Researcher: The target is a Coenzyme Q-binding protein COQ10 START domain-containing protein from Mesangiospermae.

Target sequence: MFQCSVKREMDVPASVAYKCYSDREAIPRWMPFISTVKILEDKPDLSRWSLKYKAFGRDIEFSWLAKNMQPIPNQKIHWRSMEGLPNRGAVRFFPKDPSSCTVELTVSYEVPQILTPVASALQPFLESLLQRGLERFATFVKSYV

Starting minibinder: HQQQQQEEEDEELLEFLEELARLFLAEYRRAFRRFLAEAPSKSPEERRELFEELLDEFDRVFIAAIALLIKKIERMRQ

A model of the two together, with the target as the first chain:
Amino acid sequence: MFQCSVKREMDVPASVAYKCYSDREAIPRWMPFISTVKILEDKPDLSRWSLKYKAFGRDIEFSWLAKNMQPIPNQKIHWRSMEGLPNRGAVRFFPKDPSSCTVELTVSYEVPQILTPVASALQPFLESLLQRGLERFATFVKSYV
Amino acid sequence: HQQQQQEEEDEELLEFLEELARLFLAEYRRAFRRFLAEAPSKSPEERRELFEELLDEFDRVFIAAIALLIKKIERMRQ
């Protein structure tokens, strides 16, 4: 089990950050390595996450189904994979003062044992990628009003 | 027998990782060379934007590599 955790202070109240992050279909706006997030029409706790790239001389398409579990309003949004390698995520919102908060993103995943050294070595790269996502969110959330 | 099967699966995955690393580095170099070629003709603000685009491309290549690795693992389990 591997876990990446990143955090950033936001210049908006926790309630605003929570509301903005709750818009799952907007996630690619601050996590552009994700191509789309589509909520299933008849099951709003389920969403299809897709990656579509041209890389390595080929077209790469990859998707997985995720389930959002019961959130804690203004404090926590969390989800888990329903397909593929087991993974889960959580975003936590910690009030700092009436006009600011700290947002913490945690992503957990399992890898085959032979890949443990590789996964350990790559963890800082994944953390850096997620940190840049929170930096984009900090800008995006100000325009959310 | 079980240990021998596990060793064969591990070797296959490691060989895939070597190929993936080679492809990843080639993509990384290509993106960076493009940045170096274009940046001199840009304004300071345009260079910053170009660099942010480069970082975004690096993220996409990294995640694409992870996606291919996951797909390989899933195929080996079938």
């Amino acid at each position: 089990m591997f876990q990446c955790s990143v955090k950033r202070e936001m210049d908006v109240p926790a309630s605003v950050a929570y509301k903005c992050y709750s818009d799952r279909e907007a996630i690619p706006r601050w996590m552009p390595f994700i191509s789309t997030v589509k909520i299933l029409e008849d099951k709003p706790d389920l969403s299809r996450w897709s990656l579509k790239y041209k890389a390595f001389g080929r077209d790469i398409e990859f998707s997985w189904l995720a389930k959002n579990m019961q959130p804690i309003p203004n404090q926590k949004i969390h989800w888990r994979s329903m397909e593929g390698l087991p993974n889960r995520g959580a975003v936590r919102f910690f009030p700092k003062d009436p006009s600011s908060c700290t947002v913490e993103l945690t992503v957990s995943y399992e890898v085959p044992q032979i890949l443990t050294p590789v996964a350990s070595a790559l963890q800082p790269f994944l953390e850096s990628l997620l940190q840049r996502g929170l930096e984009r969110f900090a800008t995006f959330v100000k325009s959310y009003v | 027998h079980q240990q021998q099967q596990q060793e064969e699966e591990d070797e296959e995955l490691l060989e895939f990782l070597e190929e993936l690393a080679r492809l990843f580095l080639a993509e990384y170099r290509r993106a960076f060379r493009r940045f170096l070629a274009e940046a001199p003709s840009k304004s300071p603000e345009e260079r910053r934007e170009l660099f942010e685009e480069l970082l975004d491309e690096f993220d996409r290549v990294f995640i694409a590599a992870i996606a291919l690795l996951i797909k390989k693992i899933e195929r080996m389990r079938q």

Modeller: The structures and binding effects here, however plausible, are computed rather than measured.

Researcher: What do R60A, I63D and K71E do in the binder's second helix?

Modeller: The predicted effect is strongly negative, with no reliable pose. Originally, R60 touches target Y53, I63 nestles among target F33, L51, Y53 and L129, and K71 hydrogen-bonds to the target's E61 backbone. Burying aspartate in that greasy pocket is probably costly, though any of the substitutions could contribute.

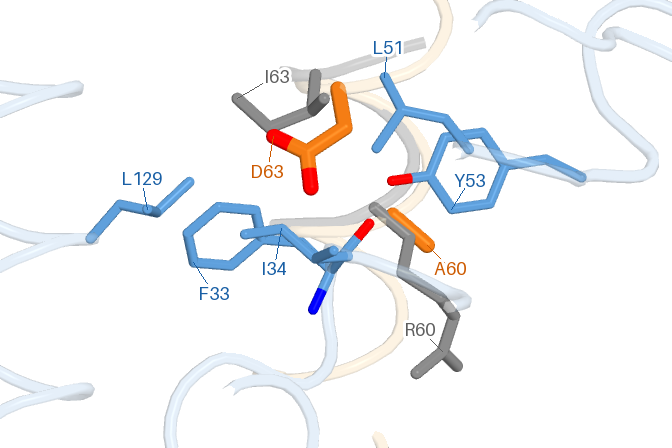
I63D and R60A near target F33, L51, Y53 and L129, with the mutant laid onto the earlier pose (old side chains gray, new orange, target blue). Throughout, dashed lines are the polar contacts of just the one model drawn; the description keeps to bonds found in a majority of the models.

Researcher: And L20A, E27D and D59L?

Modeller: This is a much poorer predicted binder, and its placement is uncertain. In the incumbent, still the starting design, first-helix L20 and E27 meet target F56, while D59 forms a salt bridge with target R132. Leucine cannot supply that charge, which may matter.

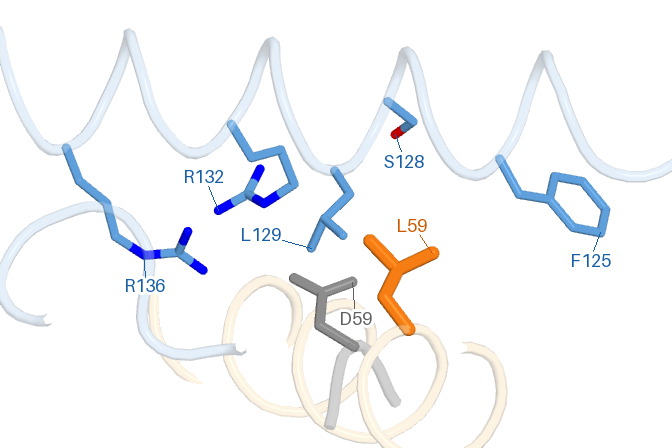
D59L beside target L129, R132 and R136.

Researcher: How about E27L, R60I, F62Y and A65V?

Modeller: The predicted effect is sharply negative, without a trustworthy pose. Leucine cannot reproduce E27's hydrogen bond to the target's F56 backbone, and tyrosine brings a hydroxyl to where binder F62 meets target L122, F125 and L126. Either might hurt.

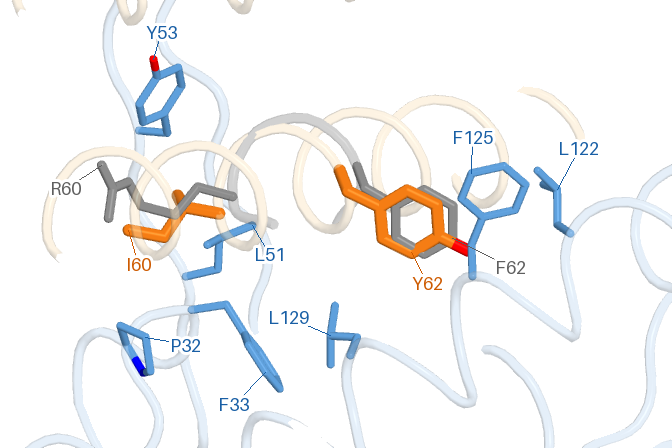
F62Y and R60I near target F33, Y53, L122 and F125.

Researcher: What about L13F, R60K and I73F?

Modeller: Predicted binding is essentially unchanged, so the incumbent stays. Binder F13 keeps target L115, K60 adds target F33 to Y53, and F73 extends from target P112 to I114 and L115. Binder D10 loses target I114, however, and the extra contacts bring no net benefit.

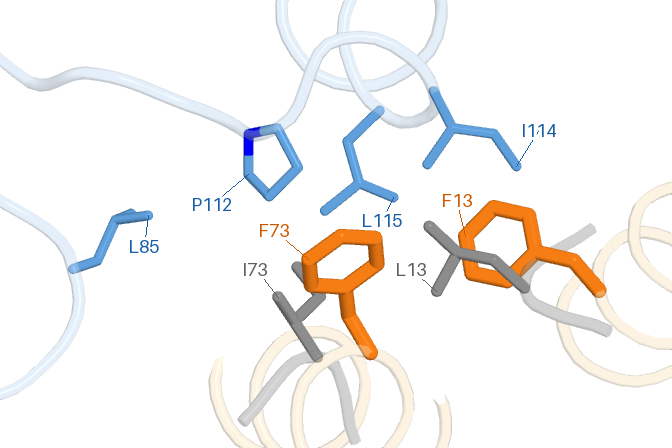
I73F and L13F near target P112, I114 and L115.

Researcher: Suppose the mutant carries A64F, A67Q and I70F.

Modeller: That makes a poorer predicted binder. Residues 64 and 67 reach more of the target's sheet, adding I60, L51 and W64, but residue 70 loses target F62, and binder E27 and V61 leave target F56. The larger side chains may prevent the helix from seating closely.

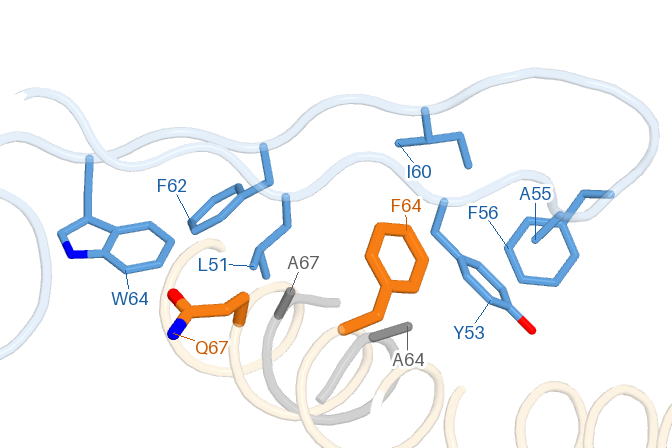
A64F and A67Q facing target L51, Y53, I60, F62 and W64.

Researcher: What follows from L14A, E27A, R60E and R77V?

Modeller: A negative predicted effect, and a shifted pose. Alanine at 14 loses target I114, and alanine at 27 loses the hydrogen bond to target F56. Although E60 bonds to target Y53 through backbone and V77 reaches target P86, binder D56 gives up its salt bridge with target R136.

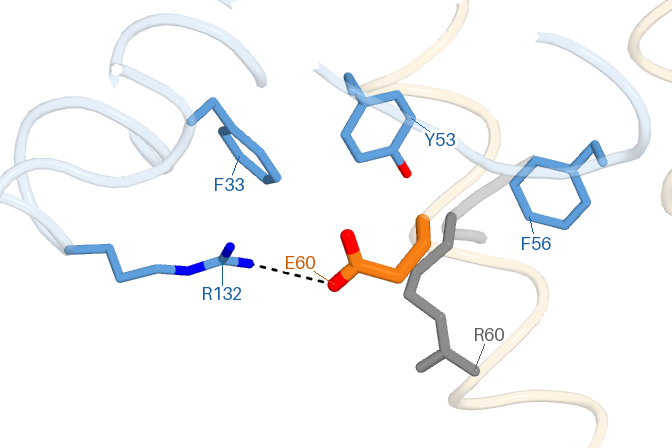
R60E near target F33, Y53 and F56, with the old binder laid onto the new pose.

Researcher: And F24N, R60K, L68M and K71R?

Modeller: The mutant is a far poorer predicted binder that cannot be placed reliably. Binder F24 originally grazes target F56, L68 lies against target F56, R58 and I60, and K71 against target F62. Since K60 is tolerated in an earlier mutant, the other substitutions are likelier suspects.

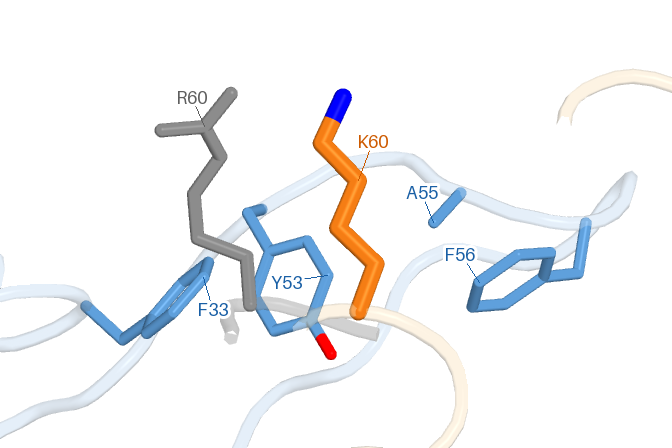
R60K near target F33, Y53 and F56.

Researcher: How do F62L, L69I and I73R fare?

Modeller: The predicted effect is neutral, and they are not kept. Binder L62 holds target L122 and F125 but loses L126, while binder I66 picks up L122. I69 and R73 retain target L115 and P112, respectively. A smaller hydrophobe at 62 seems acceptable in this company.

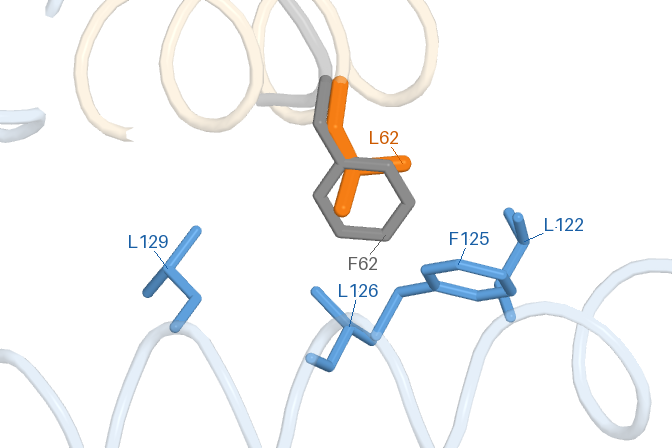
F62L among target L122, F125, L126 and L129.

Researcher: What happens with R60K, A65L and L68E?

Modeller: The predicted effect is positive, and this becomes the incumbent. Binder E68 hydrogen-bonds to target Y53 while still touching F56, and K60 moves from Y53 to target F33. Residue 65 loses F56, as do binder E27 and V61, but binder F16 gains it. Glutamate's ability to accept a bond from tyrosine may help, though its share is not isolated.

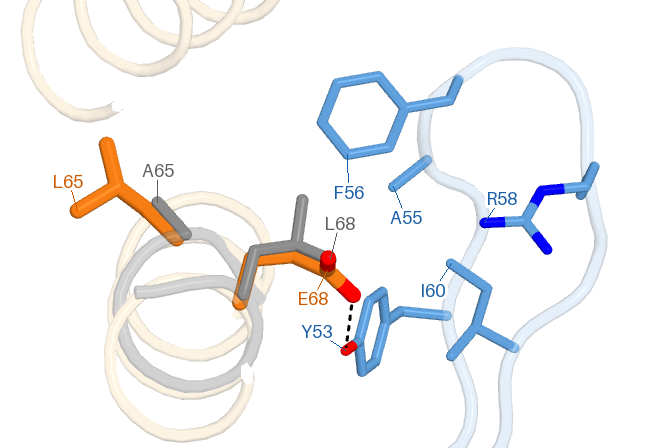
L68E and A65L near target Y53, F56 and I60.

Researcher: What do E19S, L23I and E68T do to that design?

Modeller: They give a poorer predicted binder. Residue 19 stays off the interface and I23 keeps target F56. T68, though, only brushes target I60, apparently too short to reach Y53 as glutamate does.

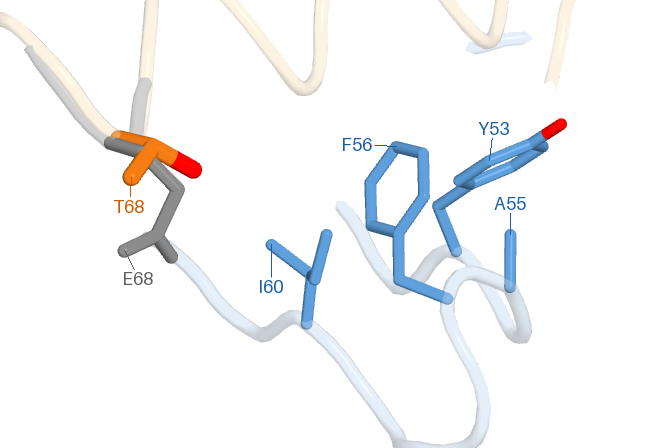
E68T near target Y53, F56 and I60.

Researcher: And L55F, E68S and K71A?

Modeller: Here the predicted effect is strongly negative. F55 rests against target R132 just as leucine does, but S68 loses the hydrogen bond to target Y53, and A71 loses target F62. Shortening both side chains plausibly loosens the hold on the target's sheet.

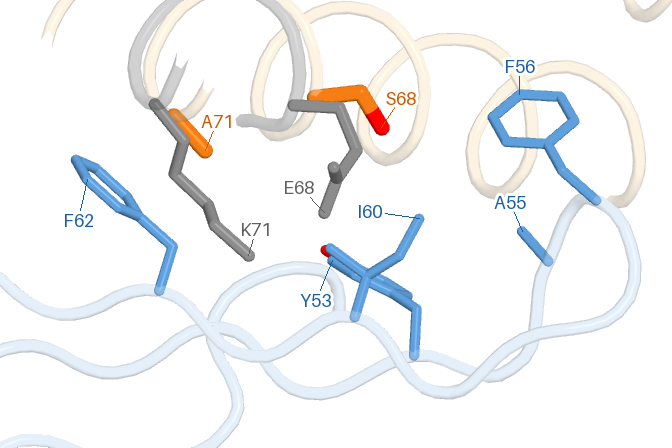
E68S and K71A near target Y53, F56, I60 and F62.

Researcher: How about A64Q, L69G and K71Y?

Modeller: A much poorer predicted binder, with no dependable pose. In the incumbent, these positions touch target Y53, L115 and F62, respectively. Glutamine may crowd the sheet, while glycine removes a hydrophobic side chain and tends to destabilize helices.

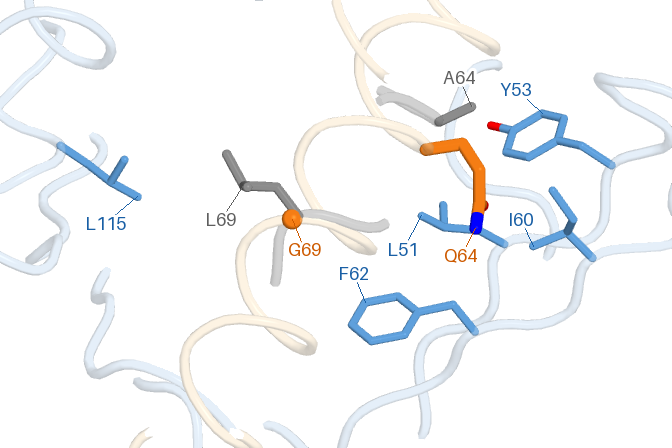
A64Q and L69G near target Y53, I60, F62 and L115.

Researcher: What comes of L23R, F62Y, E68R and I73A?

Modeller: The predicted effect is large and negative. R23 and A73 keep their partners, and Y62 even hydrogen-bonds to the target's L122 backbone. But R68 abandons target Y53 and F56, and binder D10 and L14 lose target I114. The new bond may not repay burying a hydroxyl.

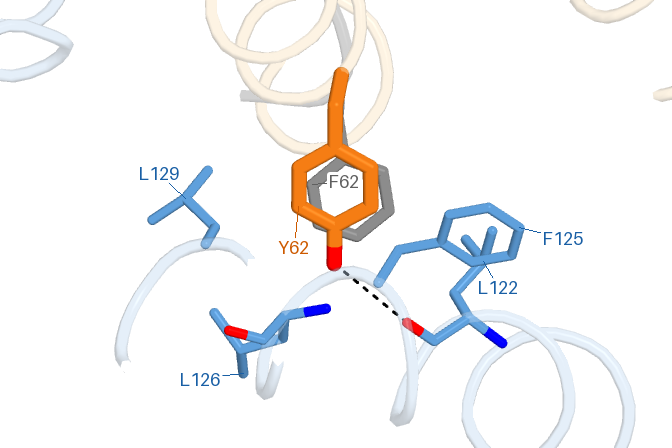
F62Y among target L122, F125, L126 and L129.

Researcher: And L17V, E27D, E52D and I63M?

Modeller: This is a better predicted binder and takes over as the incumbent. Binder D27 restores the hydrogen bond to the target's F56 backbone, V17 keeps target V118, and D52 remains out of contact. Flexible, nonpolar M63 occupies isoleucine's place among target F33, L51 and L129. Binder F24 gains target F125, while E68's bond to target Y53 disappears, so that bond seems dispensable.

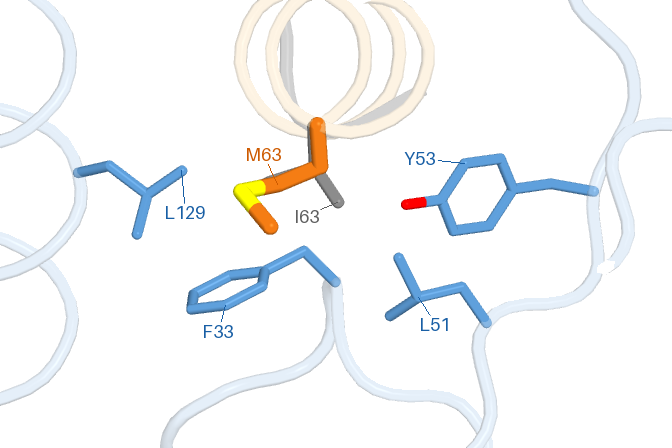
I63M among target F33, L51, Y53 and L129.

Researcher: What about L13F, A64T and I73R?

Modeller: Their predicted effect is strongly negative. Residue 13 trades target P112 for I114, residue 64 trades target F56 for Y53, and R73 loses target L85. L13F and I73R each appear in earlier neutral mutants, so suspicion falls on branched threonine crowding the sheet, though the backgrounds differ.

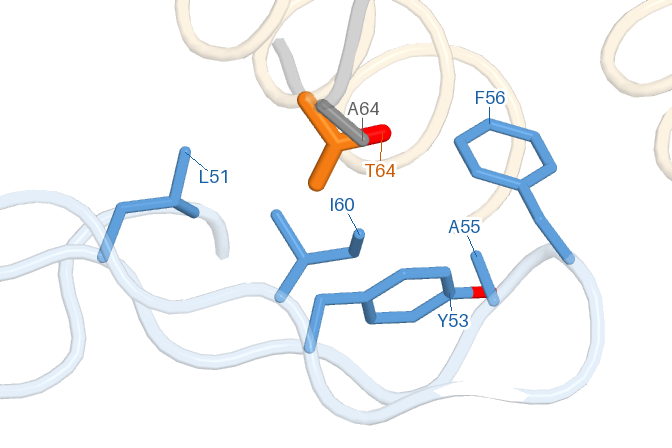
A64T near target Y53, F56 and I60.

Researcher: Suppose we make D27N, L65Q and E74D.

Modeller: The result is a far poorer predicted binder. N27 still touches target F56 but loses the backbone hydrogen bond, and the shorter D74 loses one to target G84. Q65 gives up leucine's faint contacts with target F56 and L122. Together, these losses may loosen the binder at both target loops.

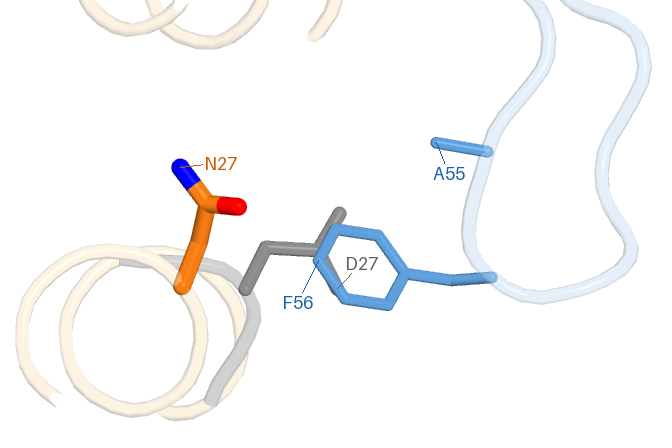
D27N beside target A55 and F56.

Researcher: How do F51L, F58R and I70V compare?

Modeller: The predicted effect is positive, making this the incumbent. Where phenylalanine has no lasting contact, binder R58 lies along target F125 and hydrogen-bonds to S128, suiting its long stem and polar tip. V70 retains target F62 and L85, and binder L51 stays clear. Binder D52 and D56 gain salt bridges with target R132, which may outweigh D27's departure from target F56.

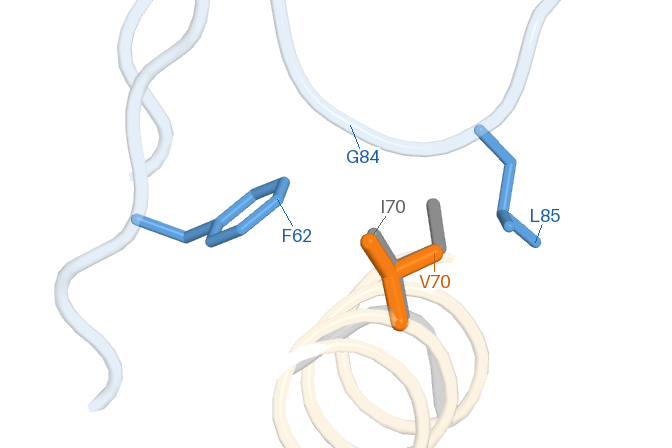
I70V beside target F62, G84 and L85.

Researcher: And D10L, K60V and I66M?

Modeller: That mutant is a much poorer predicted binder. L10 keeps target I114, and M66 sits more firmly against target L122. V60 adds target P32 but loses the backbone hydrogen bond to Y53, while binder D52 lets go of target R132. Extra nonpolar contact apparently fails to replace these polar links.

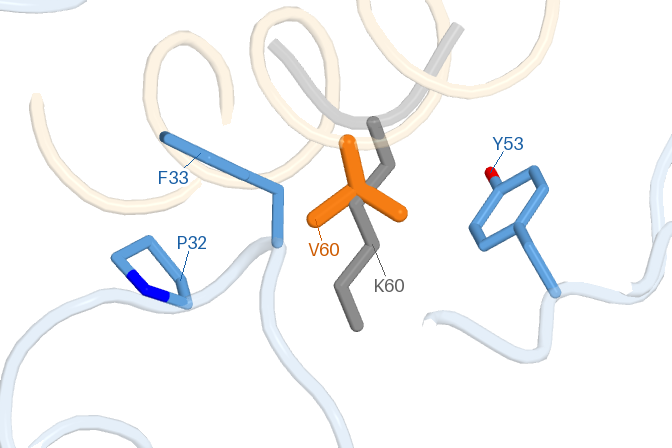
K60V near target P32, F33 and Y53.

Researcher: What do L13I, V17F, D59E and E74R do?

Modeller: The predicted effect is negative. E59 preserves salt bridges with target R132 and R136, F17 adds target L115, and R74 only skims the surface. I13 loses target P112, binder R58 its bond to target S128, and binder I73 its contact with target L85. The contacts do not single out a cause.

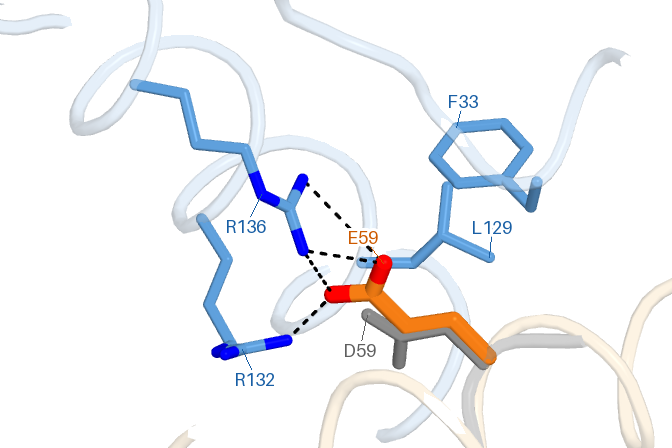
D59E near target F33, L129, R132 and R136.

Researcher: Which design comes out best overall?

Modeller: The incumbent carrying L17V, E27D, F51L, E52D, F58R, R60K, I63M, A65L, L68E and I70V. It is a far better predicted binder than the start, with a confidently modelled interface.

Final sequence: HQQQQQEEEDEELLEFVEELARLFLADYRRAFRRFLAEAPSKSPEERRELLDELLDERDKVFMALIAELVKKIERMRQ

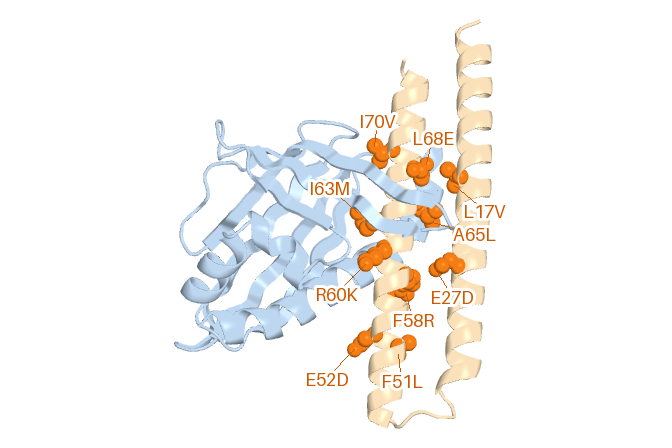
The final complex, with the target pale blue, the binder pale orange and side chains that differ from the start as orange spheres.

Researcher: What does this target want from a binder?

Modeller: The predictions favor a hydrophobic center on the second helix: phenylalanine or leucine at binder 62 against target L122 and F125, and methionine or isoleucine at 63 against target F33, L51 and L129. Along the target's sheet, they favor alanines at binder 64 and 67, valine or isoleucine at 70, and lysine at 71. Nonpolar binder residues 13, 14, 17, 69 and 73 cover the target's P112 to V118 stretch.

Around that center, the favored pattern is aspartates at binder 52, 56 and 59 facing target R132 and R136, arginine at 58 reaching target F125 and S128, lysine at 60 beside target F33 and Y53, and glutamate at 68.

They suggest avoiding charge at binder 63, tyrosine at 62, anything larger than alanine at 64, short side chains at 60 or 68, and replacement of K71. Every mutant combines substitutions, so these preferences remain inferences.